Designing a minibinder against a Pseudomonadota endonuclease

The target is an endonuclease from Pseudomonadota, or possibly one domain of it: MNKTTQNHARENRLNPTVPEKLIWQKILSRKQTGYKFLRQHPIGHYIPDFYCRELKLIIEIDGDSHCLQEDYDITRTTYFQSRSLRVLRFTNRDVLYNIEGVEQLLLQEIANIKNRF

The starting minibinder has this sequence: NKYIQALKIHLPNVVYQLPALIHQIVKLIEKRRKEGKGLTEEEIKEIEQKIKDFVKQNSETLINLIKKLAKQ

Folding the sequences together gives this model.
Amino acid sequence: MNKTTQNHARENRLNPTVPEKLIWQKILSRKQTGYKFLRQHPIGHYIPDFYCRELKLIIEIDGDSHCLQEDYDITRTTYFQSRSLRVLRFTNRDVLYNIEGVEQLLLQEIANIKNRF
Amino acid sequence: NKYIQALKIHLPNVVYQLPALIHQIVKLIEKRRKEGKGLTEEEIKEIEQKIKDFVKQNSETLINLIKKLAKQ
């Protein structure tokens, strides 16, 4: 295991995690949902994993390291919500071991968004 | 069953979003207190609408997943 924060941050920027590749490939790419999702598209000072402008929807794939990141996660989500963006958050485990649930929840949220317009 | 699997993810997403909603509401209240003013009627209505939208969005997802599961 790499002990330096610098190496961990560099790996995240250069190599999307396996869960990020999987949700992209299986669910999001090529408008499989009917909507265009962008990868790593900056919004303000934050870079969400996936973003759909038409739906005003952000998808975040998160690891299970919650204790040290709780205030950062609240600040990040507050920023997105202040811009009228909805955030769906899935764990790495959700994507790797429950991809059916990820897909079905995402499709239901999209349907709810569409029904309001 | 995919609907059961989606339900298992839904609650964590609701819990994830609530602190951010509360933060927005508190931030507005604190801003008005610094200005020596109470909330306007429009601001109270806006807060009420945000709470209603949060409840509506998350209950709709729960209900629709349960309805789809019941049709299996």

All structures and binding effects here are model predictions, and experiments might show something different.

1. The starting binder serves as the working design. In its first helix, Y16 packs against and hydrogen-bonds to target T77 and R89, while L21 grazes target Q81. What do Y16L and L21R do together? Prediction: The variant underperforms in silico and is set aside. The model finds no reliable placement for it. Leucine lacks tyrosine's ring and hydroxyl, which may matter, but the added arginine could also be responsible.

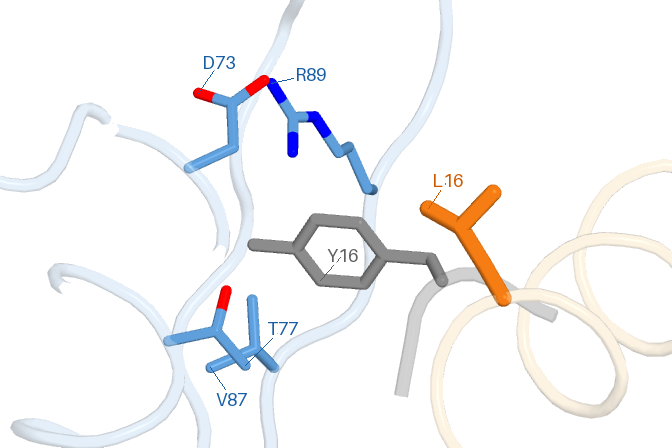
Y16L is shown near target D73, T77, V87 and R89, with the old side chain gray, the new one orange and target residues blue. In every panel, a dashed line is a polar contact in that particular model; a bond that most other predictions lack is treated as absent in the text.

2. In the binder's second helix, L65 rests against target Q108. How does L65T compare? Prediction: Computed binding goes down, so L65 stays. The variant's position on the target is uncertain. Threonine is shorter, more polar and less suited to a helix, so it plausibly covers the glutamine less well.

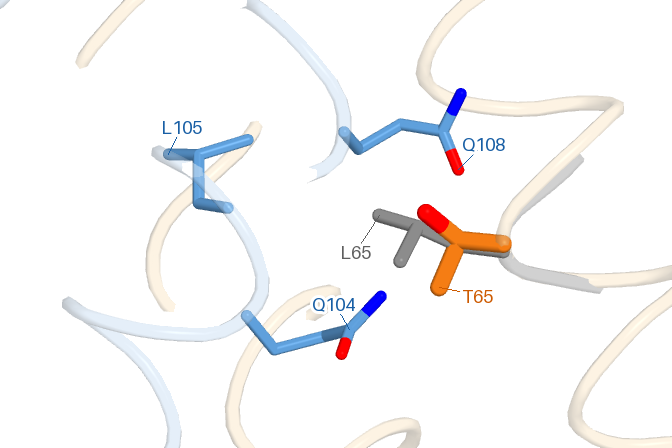
L65T is shown with target Q104, L105 and Q108.

3. Binder Y3 and L21, both in the first helix, lightly brush target Q104 and Q81, respectively. What follows from Y3R with L21M? Prediction: The calculation disfavors the pair, and neither substitution is kept. No dependable binding arrangement emerges. Such faint original contacts do little to explain the loss, which cannot be assigned to either change.

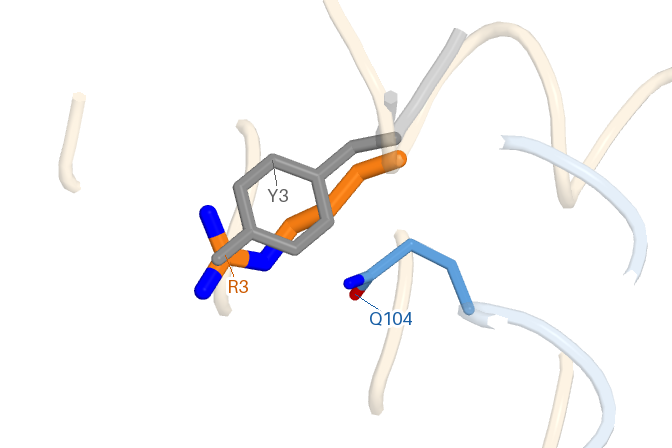
Y3R is shown beside target Q104.

4. Binder K56, in the second helix, lies near target R116, which is also positively charged. What is the effect of K56E? Prediction: The variant outperforms in silico and becomes the working design. E56 only skims R116, so relief of repulsion is a likelier reason than a new salt bridge. Elsewhere, binder E60 gains packing against target N112, while some first-helix contacts fall away, including that of Y16 with target R89.

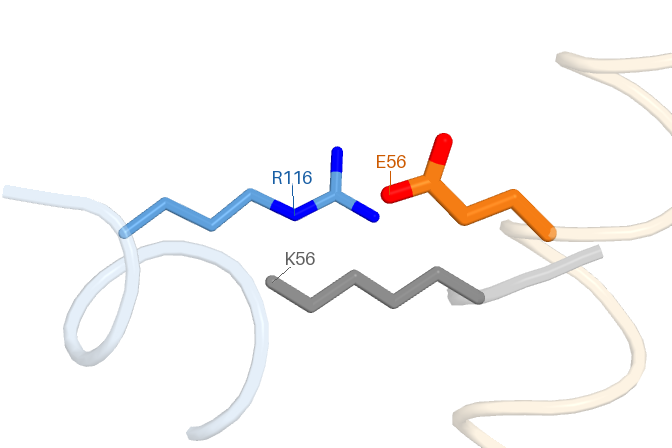
K56E is shown beside target R116.

5. Binder Q24, in the first helix, grazes target I74 and T78, and Q57, in the second, packs against target R86. How does the design respond to Q24E with Q57S? Prediction: The result is a predicted loss, and the working design stands. The model cannot place this variant with confidence. Serine may be too short to reach R86, though this pairing cannot separate the two substitutions.

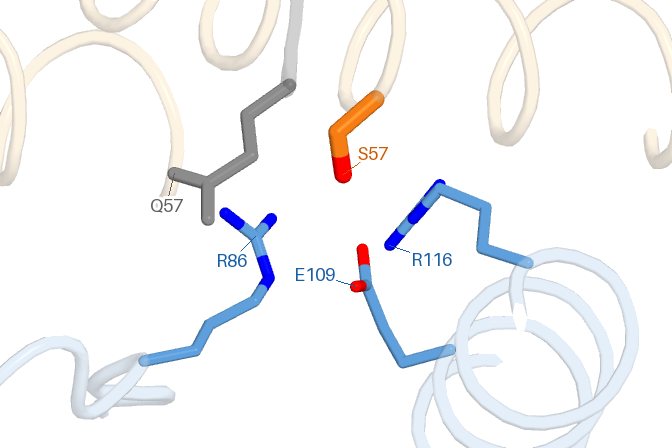
Q57S is shown with target R86, E109 and R116.

6. What does Q57S do alone, replacing the binder glutamine that lies against target R86? Prediction: Computed binding goes down sharply, and Q57 is retained. Again there is no trustworthy placement. This time the loss belongs to one substitution, suggesting that position 57 needs more bulk than serine offers to pack against the arginine on the target's strand.

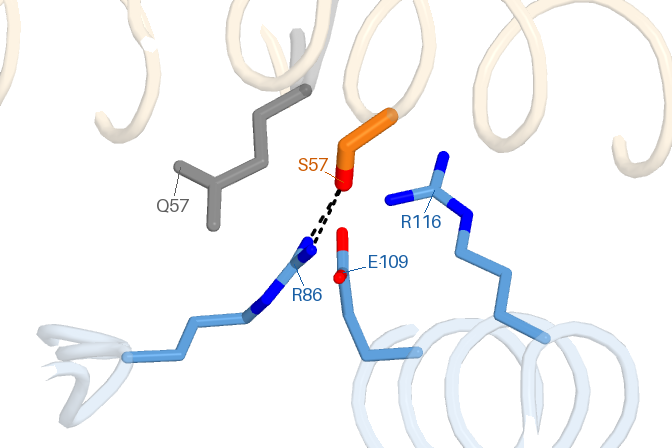
Q57S is shown on its own, near target R86, E109 and R116.

7. Binder Y3 now packs against target Q104, and K68, late in the second helix, hydrogen-bonds to target Q108. What comes of Y3W with K68Q? Prediction: The variant is strongly disfavored by the calculation and is dropped. Its binding arrangement is unresolved. Tryptophan might crowd Q104, or glutamine might fail to replace lysine's hydrogen bond, but neither explanation is established.

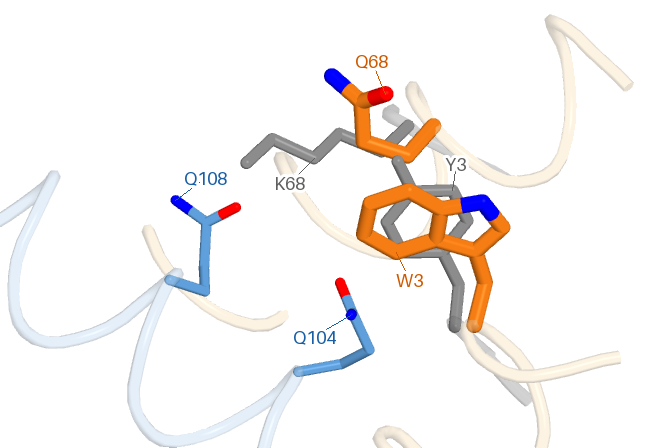
Y3W and K68Q are shown with target Q104 and Q108.

8. Binder A6, in the first helix, sits against target Q104 and L105, while E56 has only a glancing contact with target R116. How do A6W and E56N fare? Prediction: They bring a large predicted loss and are not carried forward. The model settles on no convincing complex. A space that fits alanine may well be too tight for tryptophan, although removing the negative charge near R116 could contribute.

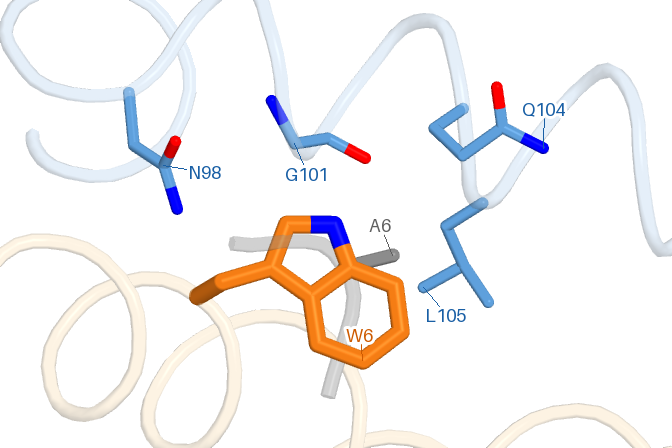
A6W is shown with target N98, G101, Q104 and L105.

9. Binder K27, in the first helix, forms a salt bridge with target D71, and Q57 packs against target R86. What happens with K27A and Q57T? Prediction: The pair underperforms in silico, leaving the working design unchanged. T57 keeps the R86 packing and adds a hydrogen bond to target R116, while A27 makes no lasting contact. The missing salt bridge is a plausible cost, but neither substitution is tested alone.

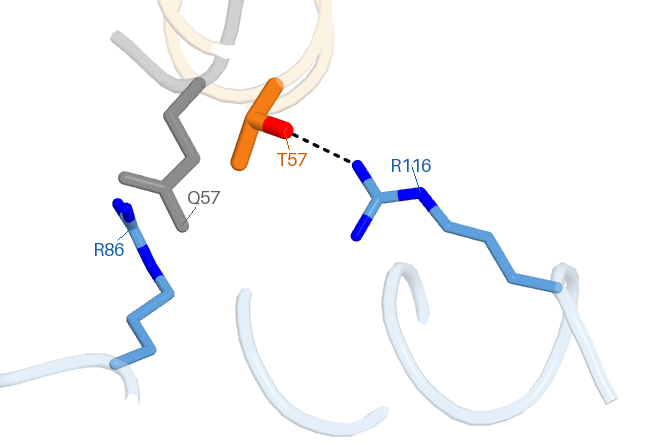
Q57T is shown with target R86 and R116.

10. Binder Q24 makes only light contact with target I74 and T78. What does Q24E do by itself? Prediction: The calculation disfavors it, and this variant is not kept. The binder shifts: E24 packs against T78, binder Y16 regains target R89, and binder Q17 hydrogen-bonds to target R86 and the V87 backbone. These added contacts do not explain the loss, a reminder that a busier interface need not be a better one.

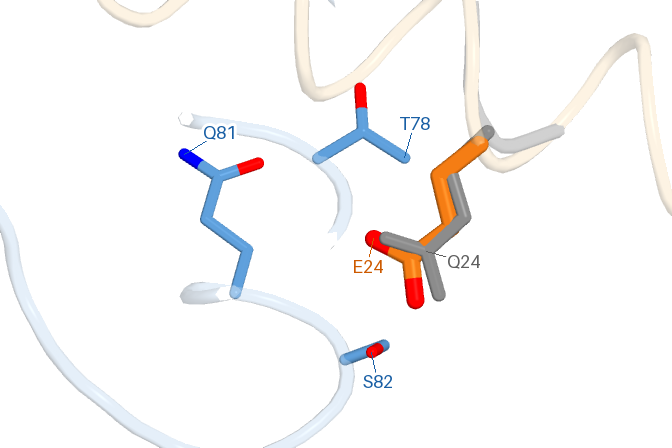
Q24E is shown with target T78, Q81 and S82, the old binder overlaid on the new pose.

11. Binder P12, in the first helix, has no steady contact with the target, and Q24 still brushes target I74 and T78. What is the result of combining P12R with Q24E? Prediction: Computed binding goes up greatly, and both substitutions enter the working design. The binder shifts, R12 forms a salt bridge with target D94, and E24 packs against target T78 and S82. Because Q24E alone is a predicted loss, P12R probably drives the gain, alone or in cooperation with E24. Besides supplying a complementary charge, it removes a proline that may distort the helix.

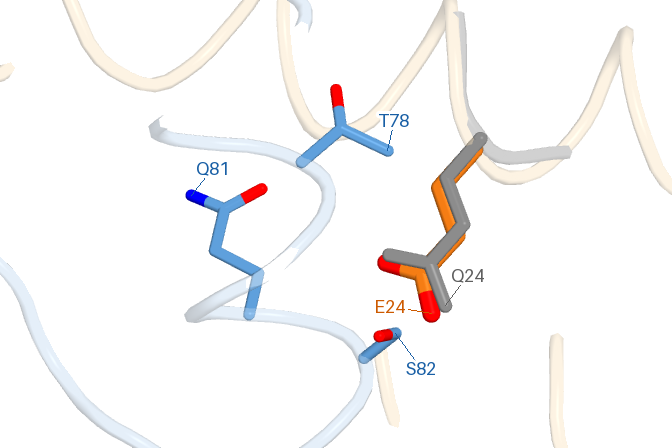
Q24E is shown with target T78, Q81 and S82, the old binder overlaid on this variant's pose.

12. In the binder's first helix, Q5 packs against and hydrogen-bonds to target N98, while I9 lies against target F90, D94, V102 and L105. Where do Q5T and I9V leave the design? Prediction: Computed binding is about the same, so Q5 and I9 stay. T5 packs against target N98 and G101 without the hydrogen bond, and V9 keeps F90 and L105. Valine may preserve enough of the hydrophobic contact, or the two changes may offset each other.

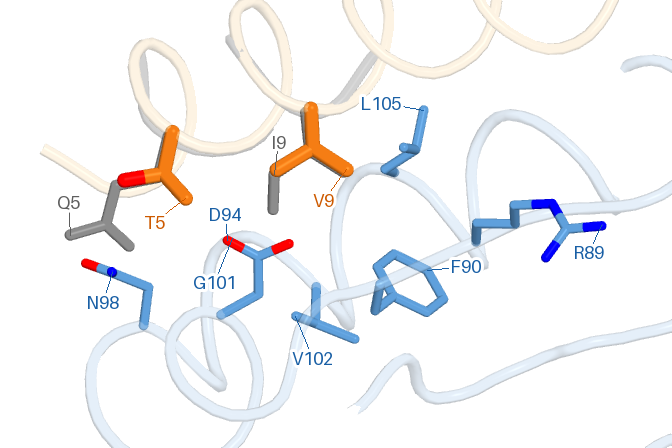
Q5T and I9V are shown with target residues including F90, D94, N98, G101, V102 and L105.

13. Binder R12 pairs with target D94, and E24 rests against target T78 and S82. What do R12I and E24K do? Prediction: The variant underperforms in silico by a wide margin, and R12 and E24 remain. I12 makes no stable contact, K24 keeps only T78, and binder N13, Q17 and A20 also lose contacts. Since isoleucine is not proline either, the result suggests that the arginine's salt bridge matters in itself, though the charge reversal at 24 may share the blame.

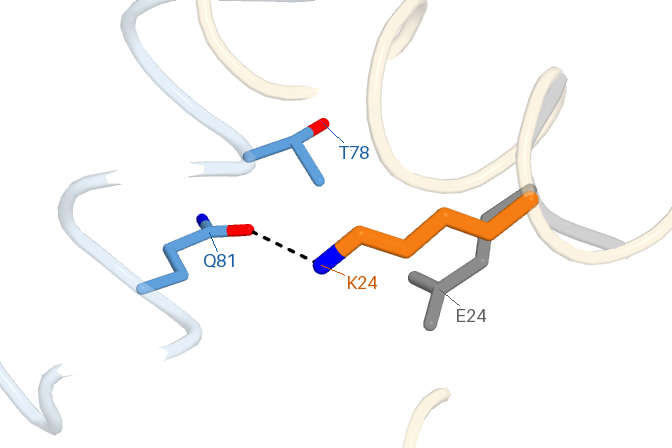
E24K is shown with target T78 and Q81, the old binder overlaid on the new pose.

14. Binder Y3 leans on target Q104, and K68 hydrogen-bonds to target Q108. How does Y3T with K68Y compare? Prediction: The calculation shows no clear preference, and the working design holds. T3 packs against and hydrogen-bonds to Q104, while Y68 merely grazes that residue. Binder L65 also moves its packing from Q108 to Q104. Contacts seem to be traded between the two target glutamines with little net effect.

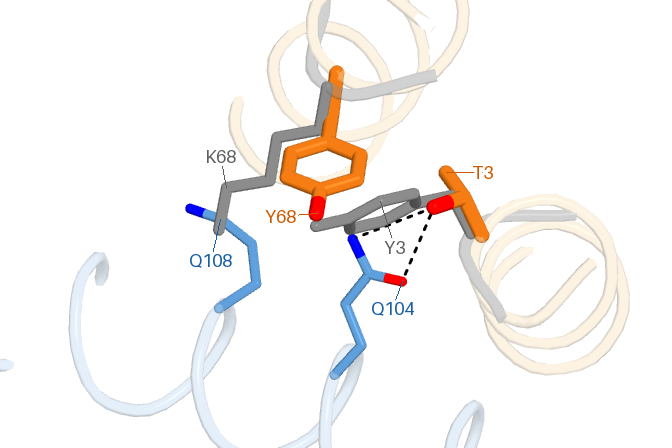
Y3T and K68Y are shown with target Q104 and Q108.

15. Binder P19, in the first helix, packs against target I74. In the second helix, T61 packs against target Q108 and hydrogen-bonds to target E109 and N112. What is the effect of P19A with T61I? Prediction: The pair gives a predicted gain and joins the working design. A19 keeps the I74 contact, I61 packs against Q108, E109 and N112, and binder E60 now hydrogen-bonds to N112. Alanine may steady the helix, and isoleucine may cover the carbon portions of those polar side chains well enough to outweigh the lost hydrogen bonds. The credit cannot be divided between them.

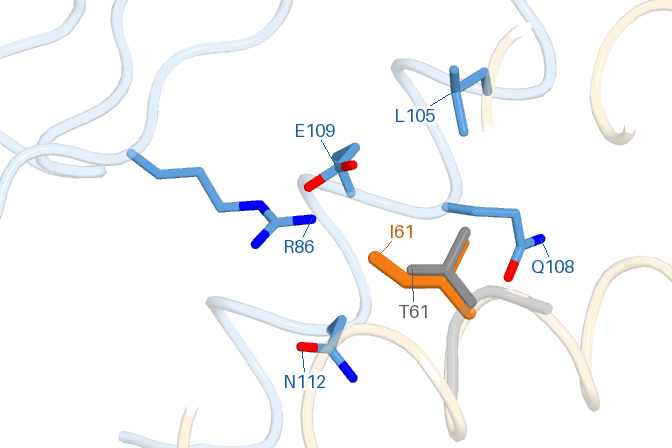
T61I is shown with target R86, L105, Q108, E109 and N112.

16. Binder E60, in the second helix, hydrogen-bonds to target N112. What does E60S do? Prediction: The variant performs about equally in silico, and E60 stays. Serine makes a hydrogen bond to N112 as well, so this position appears not to require a negative charge.

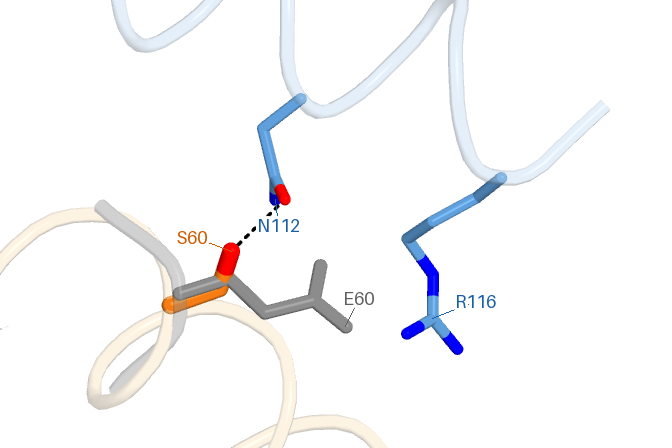
E60S is shown with target N112 and R116.

17. Binder K68 now packs against target Q108. How does K68Y fare by itself? Prediction: Computed binding barely moves, and the substitution is not adopted. Tyrosine also lies against Q108, suggesting that an aromatic ring can cover this spot about as well as lysine's long chain.

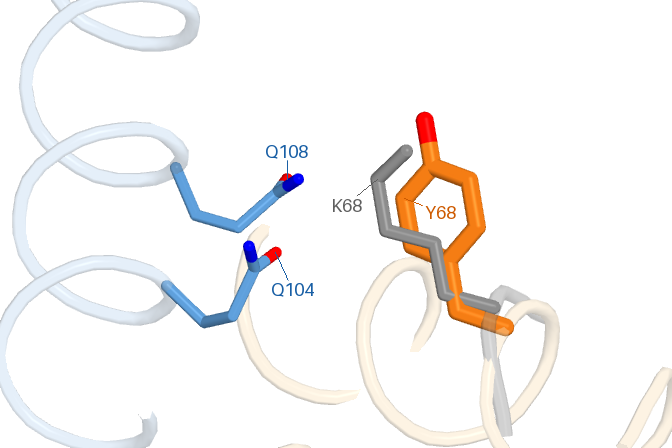
K68Y is shown with target Q104 and Q108.

18. What happens when E60D shortens the binder side chain that hydrogen-bonds to target N112? Prediction: There is no clear predicted gain or loss, so E60 is retained. D60 only brushes target N112 and R116. The hydrogen bond disappears at no evident cost, implying that it contributes little.

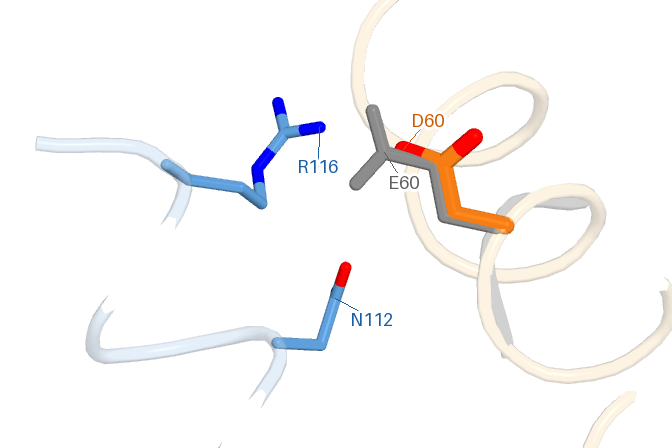
E60D is shown with target N112 and R116.

19. Binder E56 has no persistent target contact in the working design. What does E56D do? Prediction: The calculation rates the two about alike, and E56 stays. D56 just grazes target R116. Either acid avoids placing a positive charge beside that arginine, which may be the main requirement here.

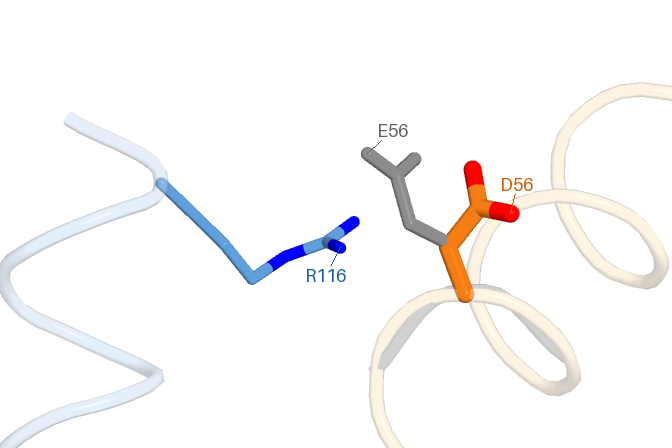
E56D is shown beside target R116.

The best design overall comes from variant 15 and carries P12R, P19A, Q24E, K56E and T61I. It far outperforms the starting binder in silico, and its interface is modelled with confidence.

Its sequence is: NKYIQALKIHLRNVVYQLAALIHEIVKLIEKRRKEGKGLTEEEIKEIEQKIKDFVEQNSEILINLIKKLAKQ

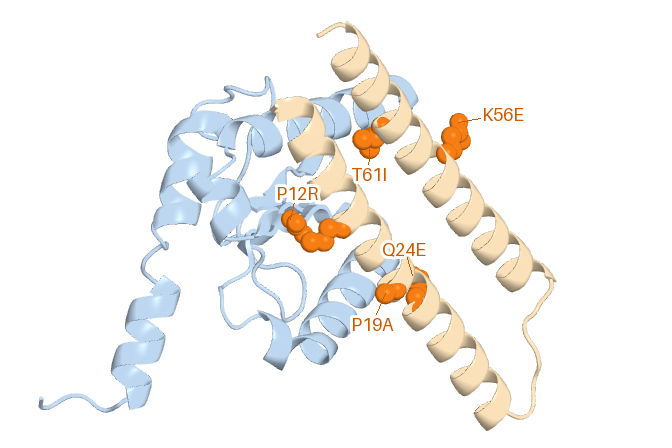
The whole final complex is shown with the target pale blue, the binder pale orange and side chains that differ from the start as orange spheres.

The predictions favor a first helix that combines a complementary charge with compact hydrophobic packing. Binder R12 pairs with target D94, beside I9, which covers target F90, V102 and L105, and a small A6 against target G101 and L105. Binder N13, Y16 and Q17 meet the target strand from R86 to R89 through packing and hydrogen bonds. Farther along, binder A19, A20, H23 and E24 cover target I74, T77, T78 and S82. Both proline replacements belong to favored variants, though each arrives with another substitution, and E24 is favored only alongside R12.

On the second helix, the predictions favor an acid over lysine at binder position 56, near target R116, and glutamine at 57, against target R86. Nonpolar I61 and L65 suit the target surface around Q108, with the evidence for I61 shared with P19A. Binder positions 60 and 68 tolerate some variety.

The clearest things to avoid, by these calculations, are a like charge beside target R116, serine at binder position 57 and threonine at 65. Paired substitutions also suggest caution about tryptophan at binder positions 3 and 6, and about giving up binder R12, Y16 or K27.